# Refining a minibinder against the MGS-like domain of PurH

The target is the MGS-like domain of PurH, a bifunctional purine biosynthesis protein from Listeria monocytogenes serotype 4b.

Target sequence: MKRALISVSDKNGIVPFAEKLVELGVEIISTGGTKAAFEQAGVPVTGIEEVTEFPEMLDGRVKTLHPAIHGGLLARRDTAEHMEAIAAHDIKPIDLVVVNLYPFQETIQKSGVTLEEAIENIDIGGPSMLRSAAKNYAAVTVVV

Starting minibinder, 63 residues: GRFFNRMLKEFKKLGGSPKKLDKMLKKYISRASSAKEFLEYLEFVKYVQKEDPILFRRMIFSQ

Folding the sequences together gives this model.
Amino acid sequence: MKRALISVSDKNGIVPFAEKLVELGVEIISTGGTKAAFEQAGVPVTGIEEVTEFPEMLDGRVKTLHPAIHGGLLARRDTAEHMEAIAAHDIKPIDLVVVNLYPFQETIQKSGVTLEEAIENIDIGGPSMLRSAAKNYAAVTVVV
Amino acid sequence: GRFFNRMLKEFKKLGGSPKKLDKMLKKYISRASSAKEFLEYLEFVKYVQKEDPILFRRMIFSQ
């Protein structure tokens, strides 16, 4: 296990979890508030934008939706063509995904929620990463 | 190791419930107190993914 992608809405226990991964020699990739929490705690972390070499765009709607992330999740490790394809594009495998999904239903049940607020709480990046990792379950460990 | 075997024993008693699996995995991550137990936890999660991928998928997408 060499690389973990960690992006959580509930940060309880996430710093001690990441510290143990670092102790084991695992590189931590993260973004947003999760990355900020790691930086504040002194946990070595690589930003998503350093991995993708693309800035976060469209008010954060596009940050993890990139071949550098999903190629690292989806490449079958037992298939030479897959491993050669990601290597040719400098895409490294992602071995662990730690994601907890945003509680969309809890958000829309709040009193006074506008349609605009409800729509901006639709999480796409987290579920997409989980779907890619689940499709490649033999290679990618998932913690939610 | 002993931590892995404890998790395996509990897993075999769950009866295929995604909610019980979720509770179990959250319990054991908090109990993993050493780097060795933490590795055993991650190896166990990977074991469950391979042993019962349908149950594991139901757990992660039924949140």

Binder helices 2 and 3 meet a largely hydrophobic target patch of Phe17, Lys20, Leu21 and Leu24. Helix 3 continues past the target's loop and strand at Tyr137 to Val142, and helix 4 reaches target Leu130, Arg131 and Val144.

Every structure and effect described here is computed rather than measured. Each step starts from the best design so far, called the baseline.

## The loop around target Tyr137

Changing serine 34 to threonine and lysine 46 to arginine in the binder is expected to raise affinity slightly. Residue 34 has no stable contact in either form. Lys46 only grazes target Thr141, whereas Arg46 rests against target Ala139 and Thr141 and hydrogen-bonds to the backbone of Tyr137, Ala138 and Val140. Arginine can donate to several carbonyls at once, a plausible benefit, though neither change is tested alone. Both enter the baseline.

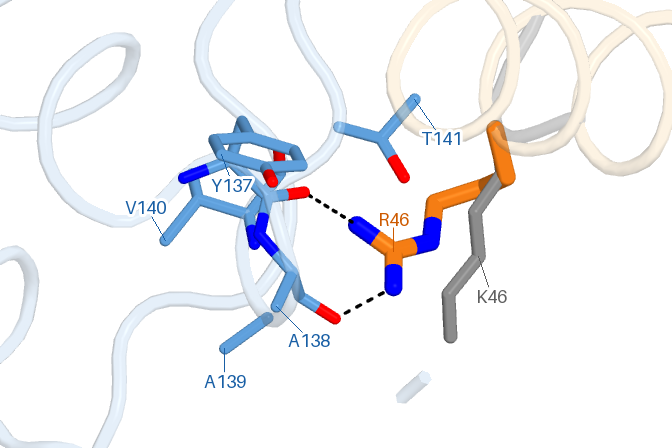
Lysine 46 (gray, old) to arginine (orange, new), with target Tyr137 to Thr141 in blue. These views use one predicted model apiece and draw its polar contacts as dashes; a bond that most other predictions lack is treated as absent in the text.

The lysine 50 to leucine change seems to do nothing for predicted affinity. Leucine keeps the contact with target Ala138 and adds Tyr137, but binder Arg46 loses target Thr141, perhaps an even trade. Lys50 stays.

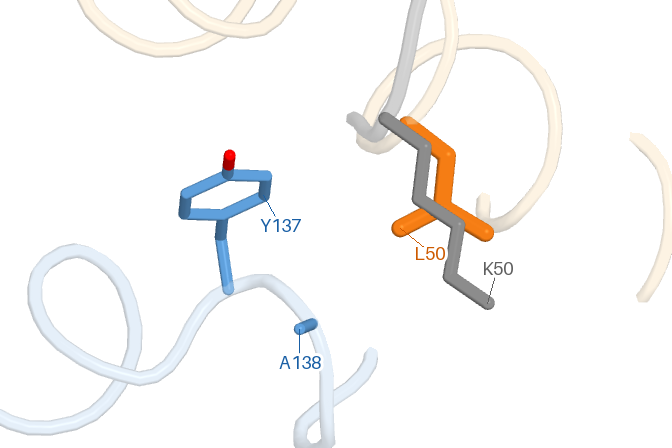
Lysine 50 to leucine, beside target Tyr137 and Ala138.

## The surfaces at target Val142 and Phe17

With isoleucine 60 changed to tyrosine, modelled affinity is far lower than the baseline's. Ile60, in helix 4, sits among target Leu130, Val142 and Val144. The variant cannot be placed reliably, so it is only an inference that this nonpolar site rejects a larger, hydroxyl-bearing ring.

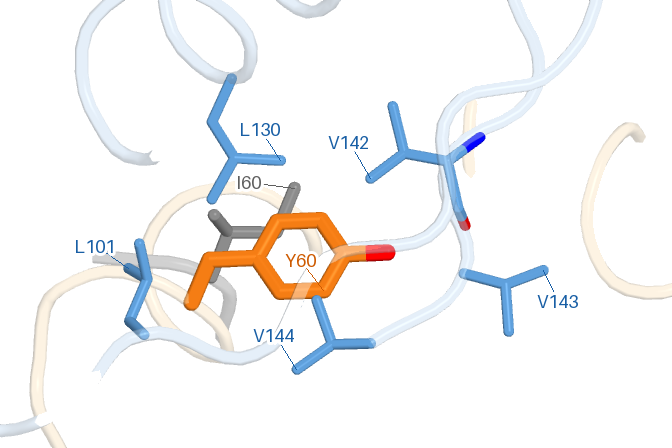
Isoleucine 60 to tyrosine, near target Leu130, Val142 and Val144.

The next step changes isoleucine 29 to alanine, and this binder is predicted to bind more weakly. Ile29 reaches from helix 2 to target Phe17, which alanine only brushes. Binder Leu42 and Pro53 also lose contacts, suggesting that the longer side chain helps seat the whole binder.

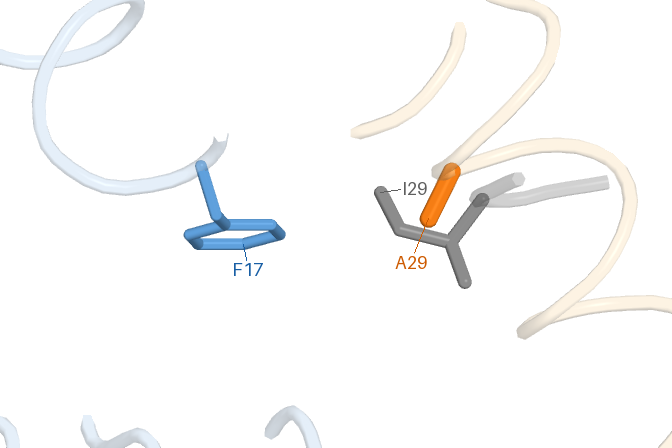
Isoleucine 29 to alanine, facing target Phe17.

Changing phenylalanine 38 to tryptophan seems to diminish computed affinity. Phe38, in helix 3, touches target Phe17, Lys20, Leu21 and Leu24, but tryptophan retains only Phe17. Although contacts appear elsewhere, binder Ile29 loses target Phe17, so the bulkier ring may displace its neighbours.

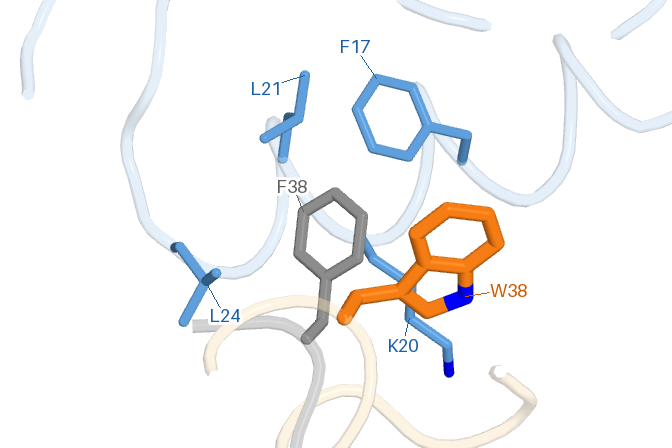
Phenylalanine 38 to tryptophan, with target Phe17, Lys20, Leu21 and Leu24.

## The helix carrying target Ala134

Together, serine 17 to aspartate, arginine 57 to phenylalanine and phenylalanine 61 to leucine are expected to raise affinity. Binder residue 17, in a loop, makes no lasting contact either way. In helix 4, Arg57 hardly reaches target Ala134, while Phe57 lies against both Ala134 and Tyr137. Residue 61 keeps target Arg131 and trades Leu130 for Ala134, which binder Ile60 now touches too. Better hydrophobic cover of this alanine may explain the joint gain. All three changes are carried forward.

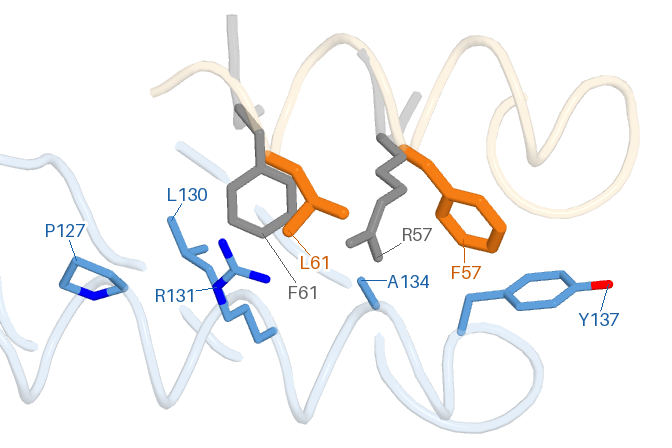
Phenylalanine 61 to leucine and arginine 57 to phenylalanine, with target Leu130, Arg131, Ala134 and Tyr137.

## Along binder helices 2 and 3

Changing lysine 26 to tryptophan and phenylalanine 38 to glutamine seems to make no difference to predicted binding. Residue 26 exchanges a hydrogen bond to the backbone of target Val144 for packing against Val8, Val98, Asn100, Val143 and Val144. Gln38 loses target Leu21, while binder Ala35 gains target Glu23 and Leu24. Gains and losses may cancel, and neither change is kept.

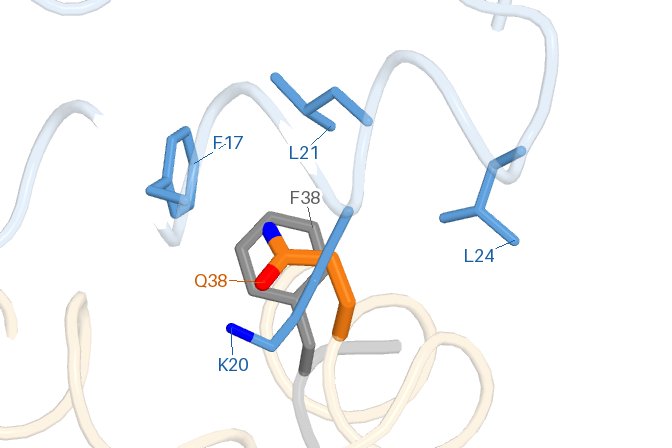
Phenylalanine 38 to glutamine, with target Phe17, Lys20, Leu21 and Leu24.

For the variant combining serine 33 to aspartate, leucine 39 to valine and arginine 46 to tryptophan, expected affinity is lower. Residue 33 still skims target Lys20, and residue 39 still meets target Leu24. Trp46 lies against the target loop but forms none of arginine's backbone hydrogen bonds, the likeliest cost among these changes.

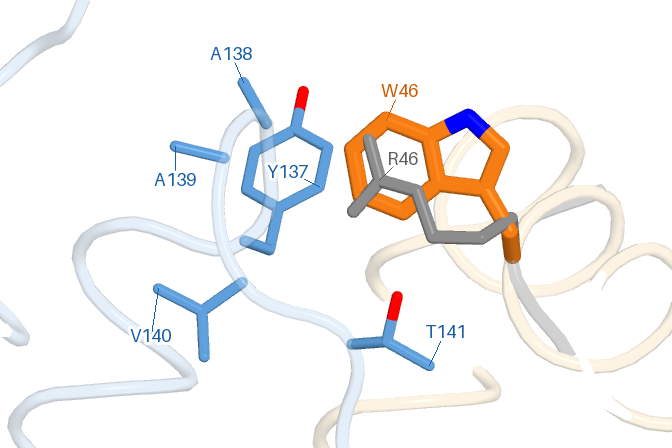
Arginine 46 to tryptophan, beside target Tyr137 to Thr141.

## Binder position 57 and the target's end

This step changes aspartate 17 back to serine and phenylalanine 57 to leucine, giving a binder predicted to bind about as strongly as the baseline. Residue 17 again has no stable partner. Leu57 keeps target Ala134 but loses Tyr137, which suggests that an aromatic ring is dispensable here. The baseline stands.

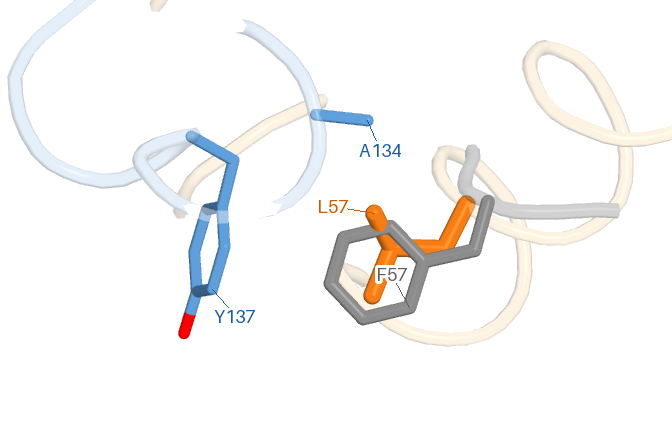
Phenylalanine 57 to leucine, with target Ala134 and Tyr137.

Changing aspartate 22 to tyrosine, lysine 26 to tyrosine and phenylalanine 57 to methionine seems to diminish modelled affinity sharply. Met57 preserves the contacts with target Ala134 and Tyr137. In helix 2, Tyr22 settles against target Tyr102 and Val144, while residue 26 switches its hydrogen bond from target Val144 to Asn12. Two new rings may crowd this region, but the contacts do not explain so large a drop.

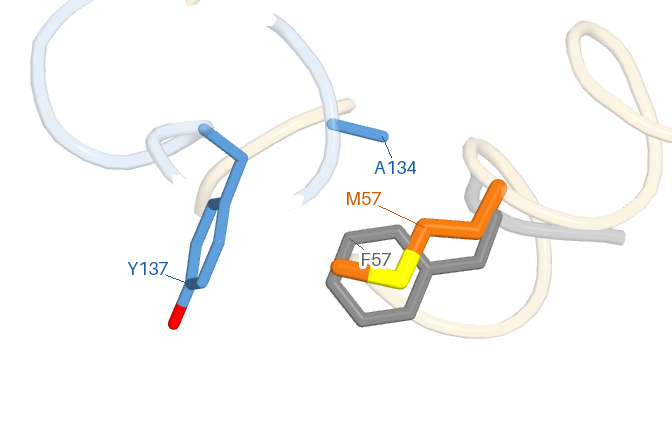
Phenylalanine 57 to methionine, with target Ala134 and Tyr137.

## Across binder helices 3 and 4

Changing leucine 39 and glutamine 49 to methionine is expected to lower affinity. Met39 still touches target Leu24. Gln49 hydrogen-bonds to the backbone of target Tyr137, Val140 and Val142, whereas Met49 merely leans on target Tyr137 and Thr141. Removing the amide probably leaves those backbone groups without good partners.

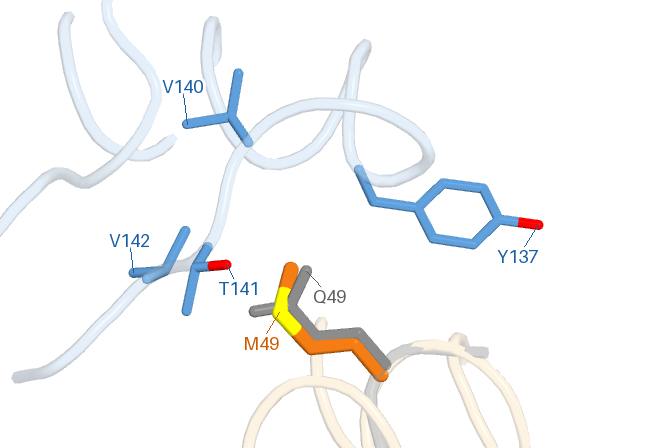
Glutamine 49 to methionine, with target Tyr137, Val140, Thr141 and Val142.

Pairing leucine 39 to tyrosine with phenylalanine 56 to valine seems to hurt predicted binding greatly. Tyr39 maintains contact with target Leu24, but binder Phe38 loses it. Phe56 rests on target Val142, while the shorter valine finds no steady partner. Crowding at one position, a gap at the other, or both could be responsible.

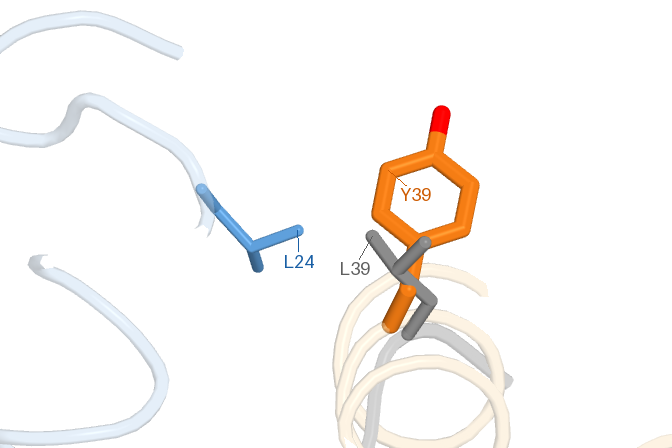
Leucine 39 to tyrosine, facing target Leu24.

With leucine 42 to lysine, proline 53 to tryptophan and glutamine 63 to methionine, computed affinity is far lower. In the baseline, Leu42 touches target Met1, Pro53 touches target Tyr137, and Gln63 touches target Leu101 and Val144. The variant has no dependable pose to interpret, although a charge at hydrophobic position 42 is one possible cause.

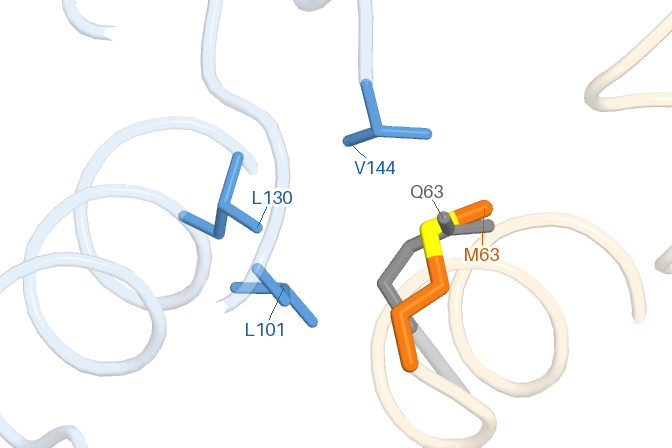
Glutamine 63 to methionine, near target Leu101, Leu130 and Val144.

## The helix carrying target Phe17 and Leu24

Here phenylalanine 38 changes to isoleucine, and the binder is predicted to bind far more strongly. Ile38 keeps target Phe17 and Lys20 but gives up Leu21 and Leu24. Meanwhile, binder Ala35 gains target Glu23 and Leu24, and binder Leu42 gains target Leu96. A compact hydrophobic residue may let helix 3 sit closer. That fits the loss with bulky tryptophan, and also the neutral glutamine variant, which gains the Ala35 contacts but is polar here and carries a second change. Ile38 joins the baseline.

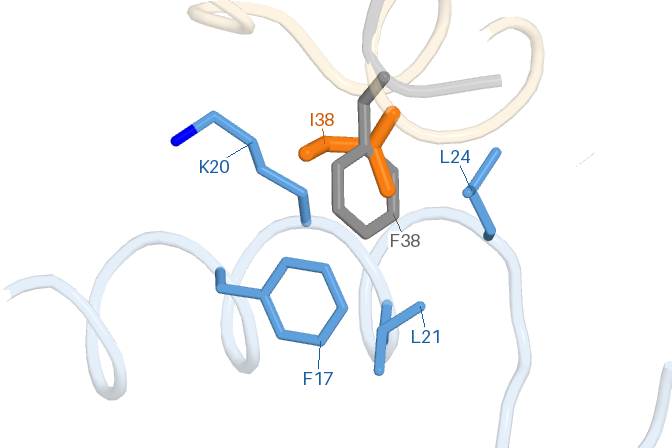
Phenylalanine 38 to isoleucine, with target Phe17, Lys20, Leu21 and Leu24.

## Binder helix 4 and the tail

Changing glutamine 63 to tyrosine seems to leave predicted affinity intact. This terminal residue keeps target Leu101 and Val144 and adds Pro103, but extra packing may be worth little on a flexible tail. Gln63 stays.

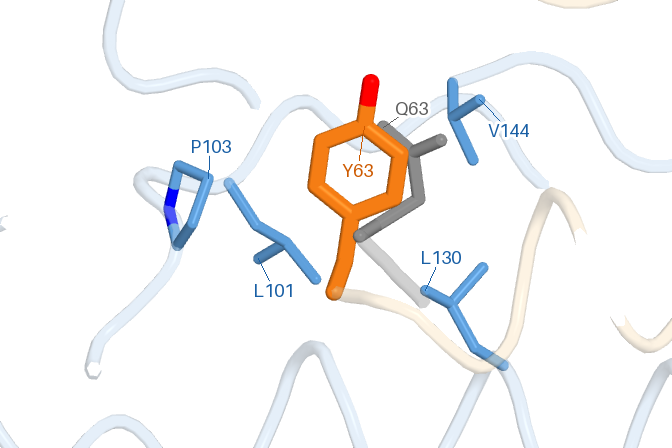
Glutamine 63 to tyrosine, near target Leu101, Pro103 and Val144.

Changing leucine 61 to threonine and glutamine 63 to tryptophan is expected to lower affinity. Residue 61 lets go of target Arg131 and Ala134, and residue 63 of target Leu101 and Val144. Binder Lys26 also loses its hydrogen bond. Threonine may be too short and polar, or tryptophan too bulky.

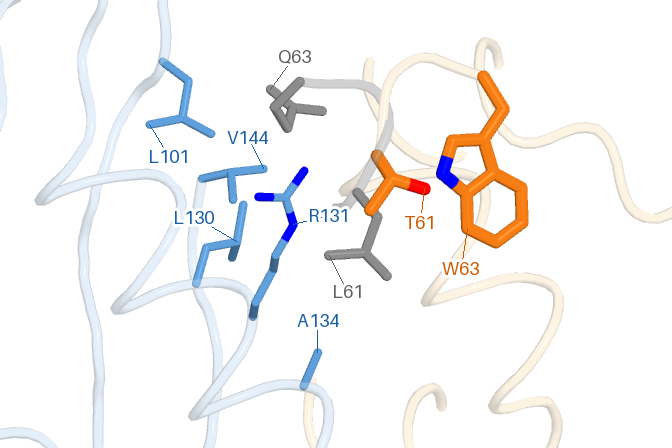
Leucine 61 to threonine and glutamine 63 to tryptophan, with target Leu101, Arg131, Ala134 and Val144.

The proline 53 to tyrosine change seems to hurt modelled binding. Both residues touch target Tyr137, but binder Lys26 loses its hydrogen bond to target Val144, and binder Gln63 loses its packing. Proline's rigidity may help orient helix 4 and the tail beyond it.

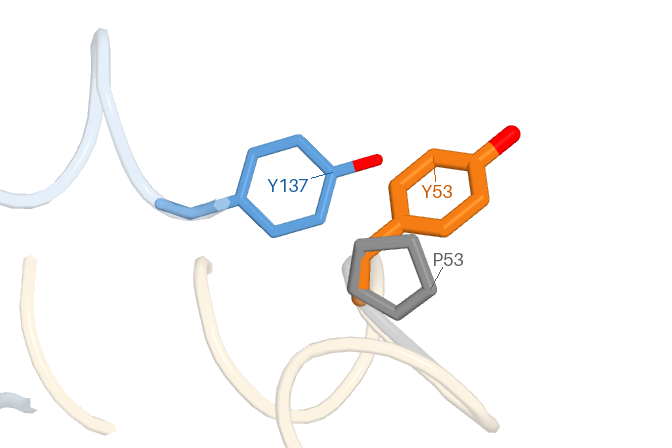
Proline 53 to tyrosine, beside target Tyr137.

## The whole interface

The best design is predicted to bind far more strongly than the start. It carries serine 17 to aspartate, serine 34 to threonine, phenylalanine 38 to isoleucine, lysine 46 to arginine, arginine 57 to phenylalanine and phenylalanine 61 to leucine.

Final sequence: GRFFNRMLKEFKKLGGDPKKLDKMLKKYISRASTAKEILEYLEFVRYVQKEDPILFFRMILSQ

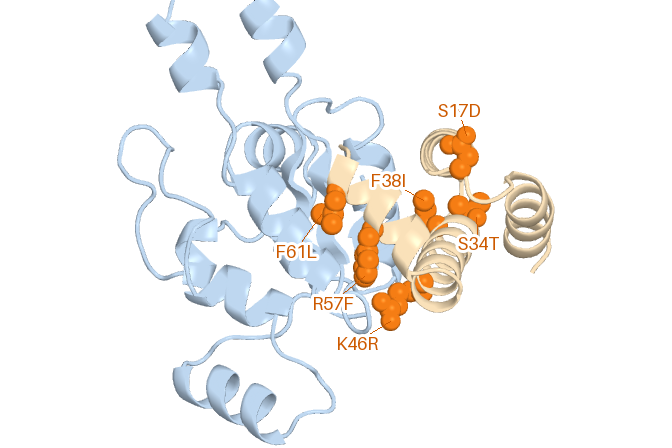
The final complex, with the target pale blue, the binder pale orange and side chains that differ from the start as orange spheres.

The predictions favor a binder with a polar centre between two hydrophobic patches. At the centre, Arg46 and Gln49 hydrogen-bond to the target backbone between Tyr137 and Val142. Against target Phe17, the preference is for isoleucine at binder positions 29 and 38, avoiding alanine at the first and aromatic rings at the second.

Around target Ala134 and Val142, the predictions favor binder Phe56, Ile60, Leu61 and either phenylalanine or leucine at 57, with Pro53 beside target Tyr137. They disfavor tyrosine at 53 or 60. Less certainly, because the changes come in groups, they also disfavor hydrophobic replacements at 46 or 49, short side chains at 56 or 61, paired tyrosines at 22 and 26, and lysine at 42.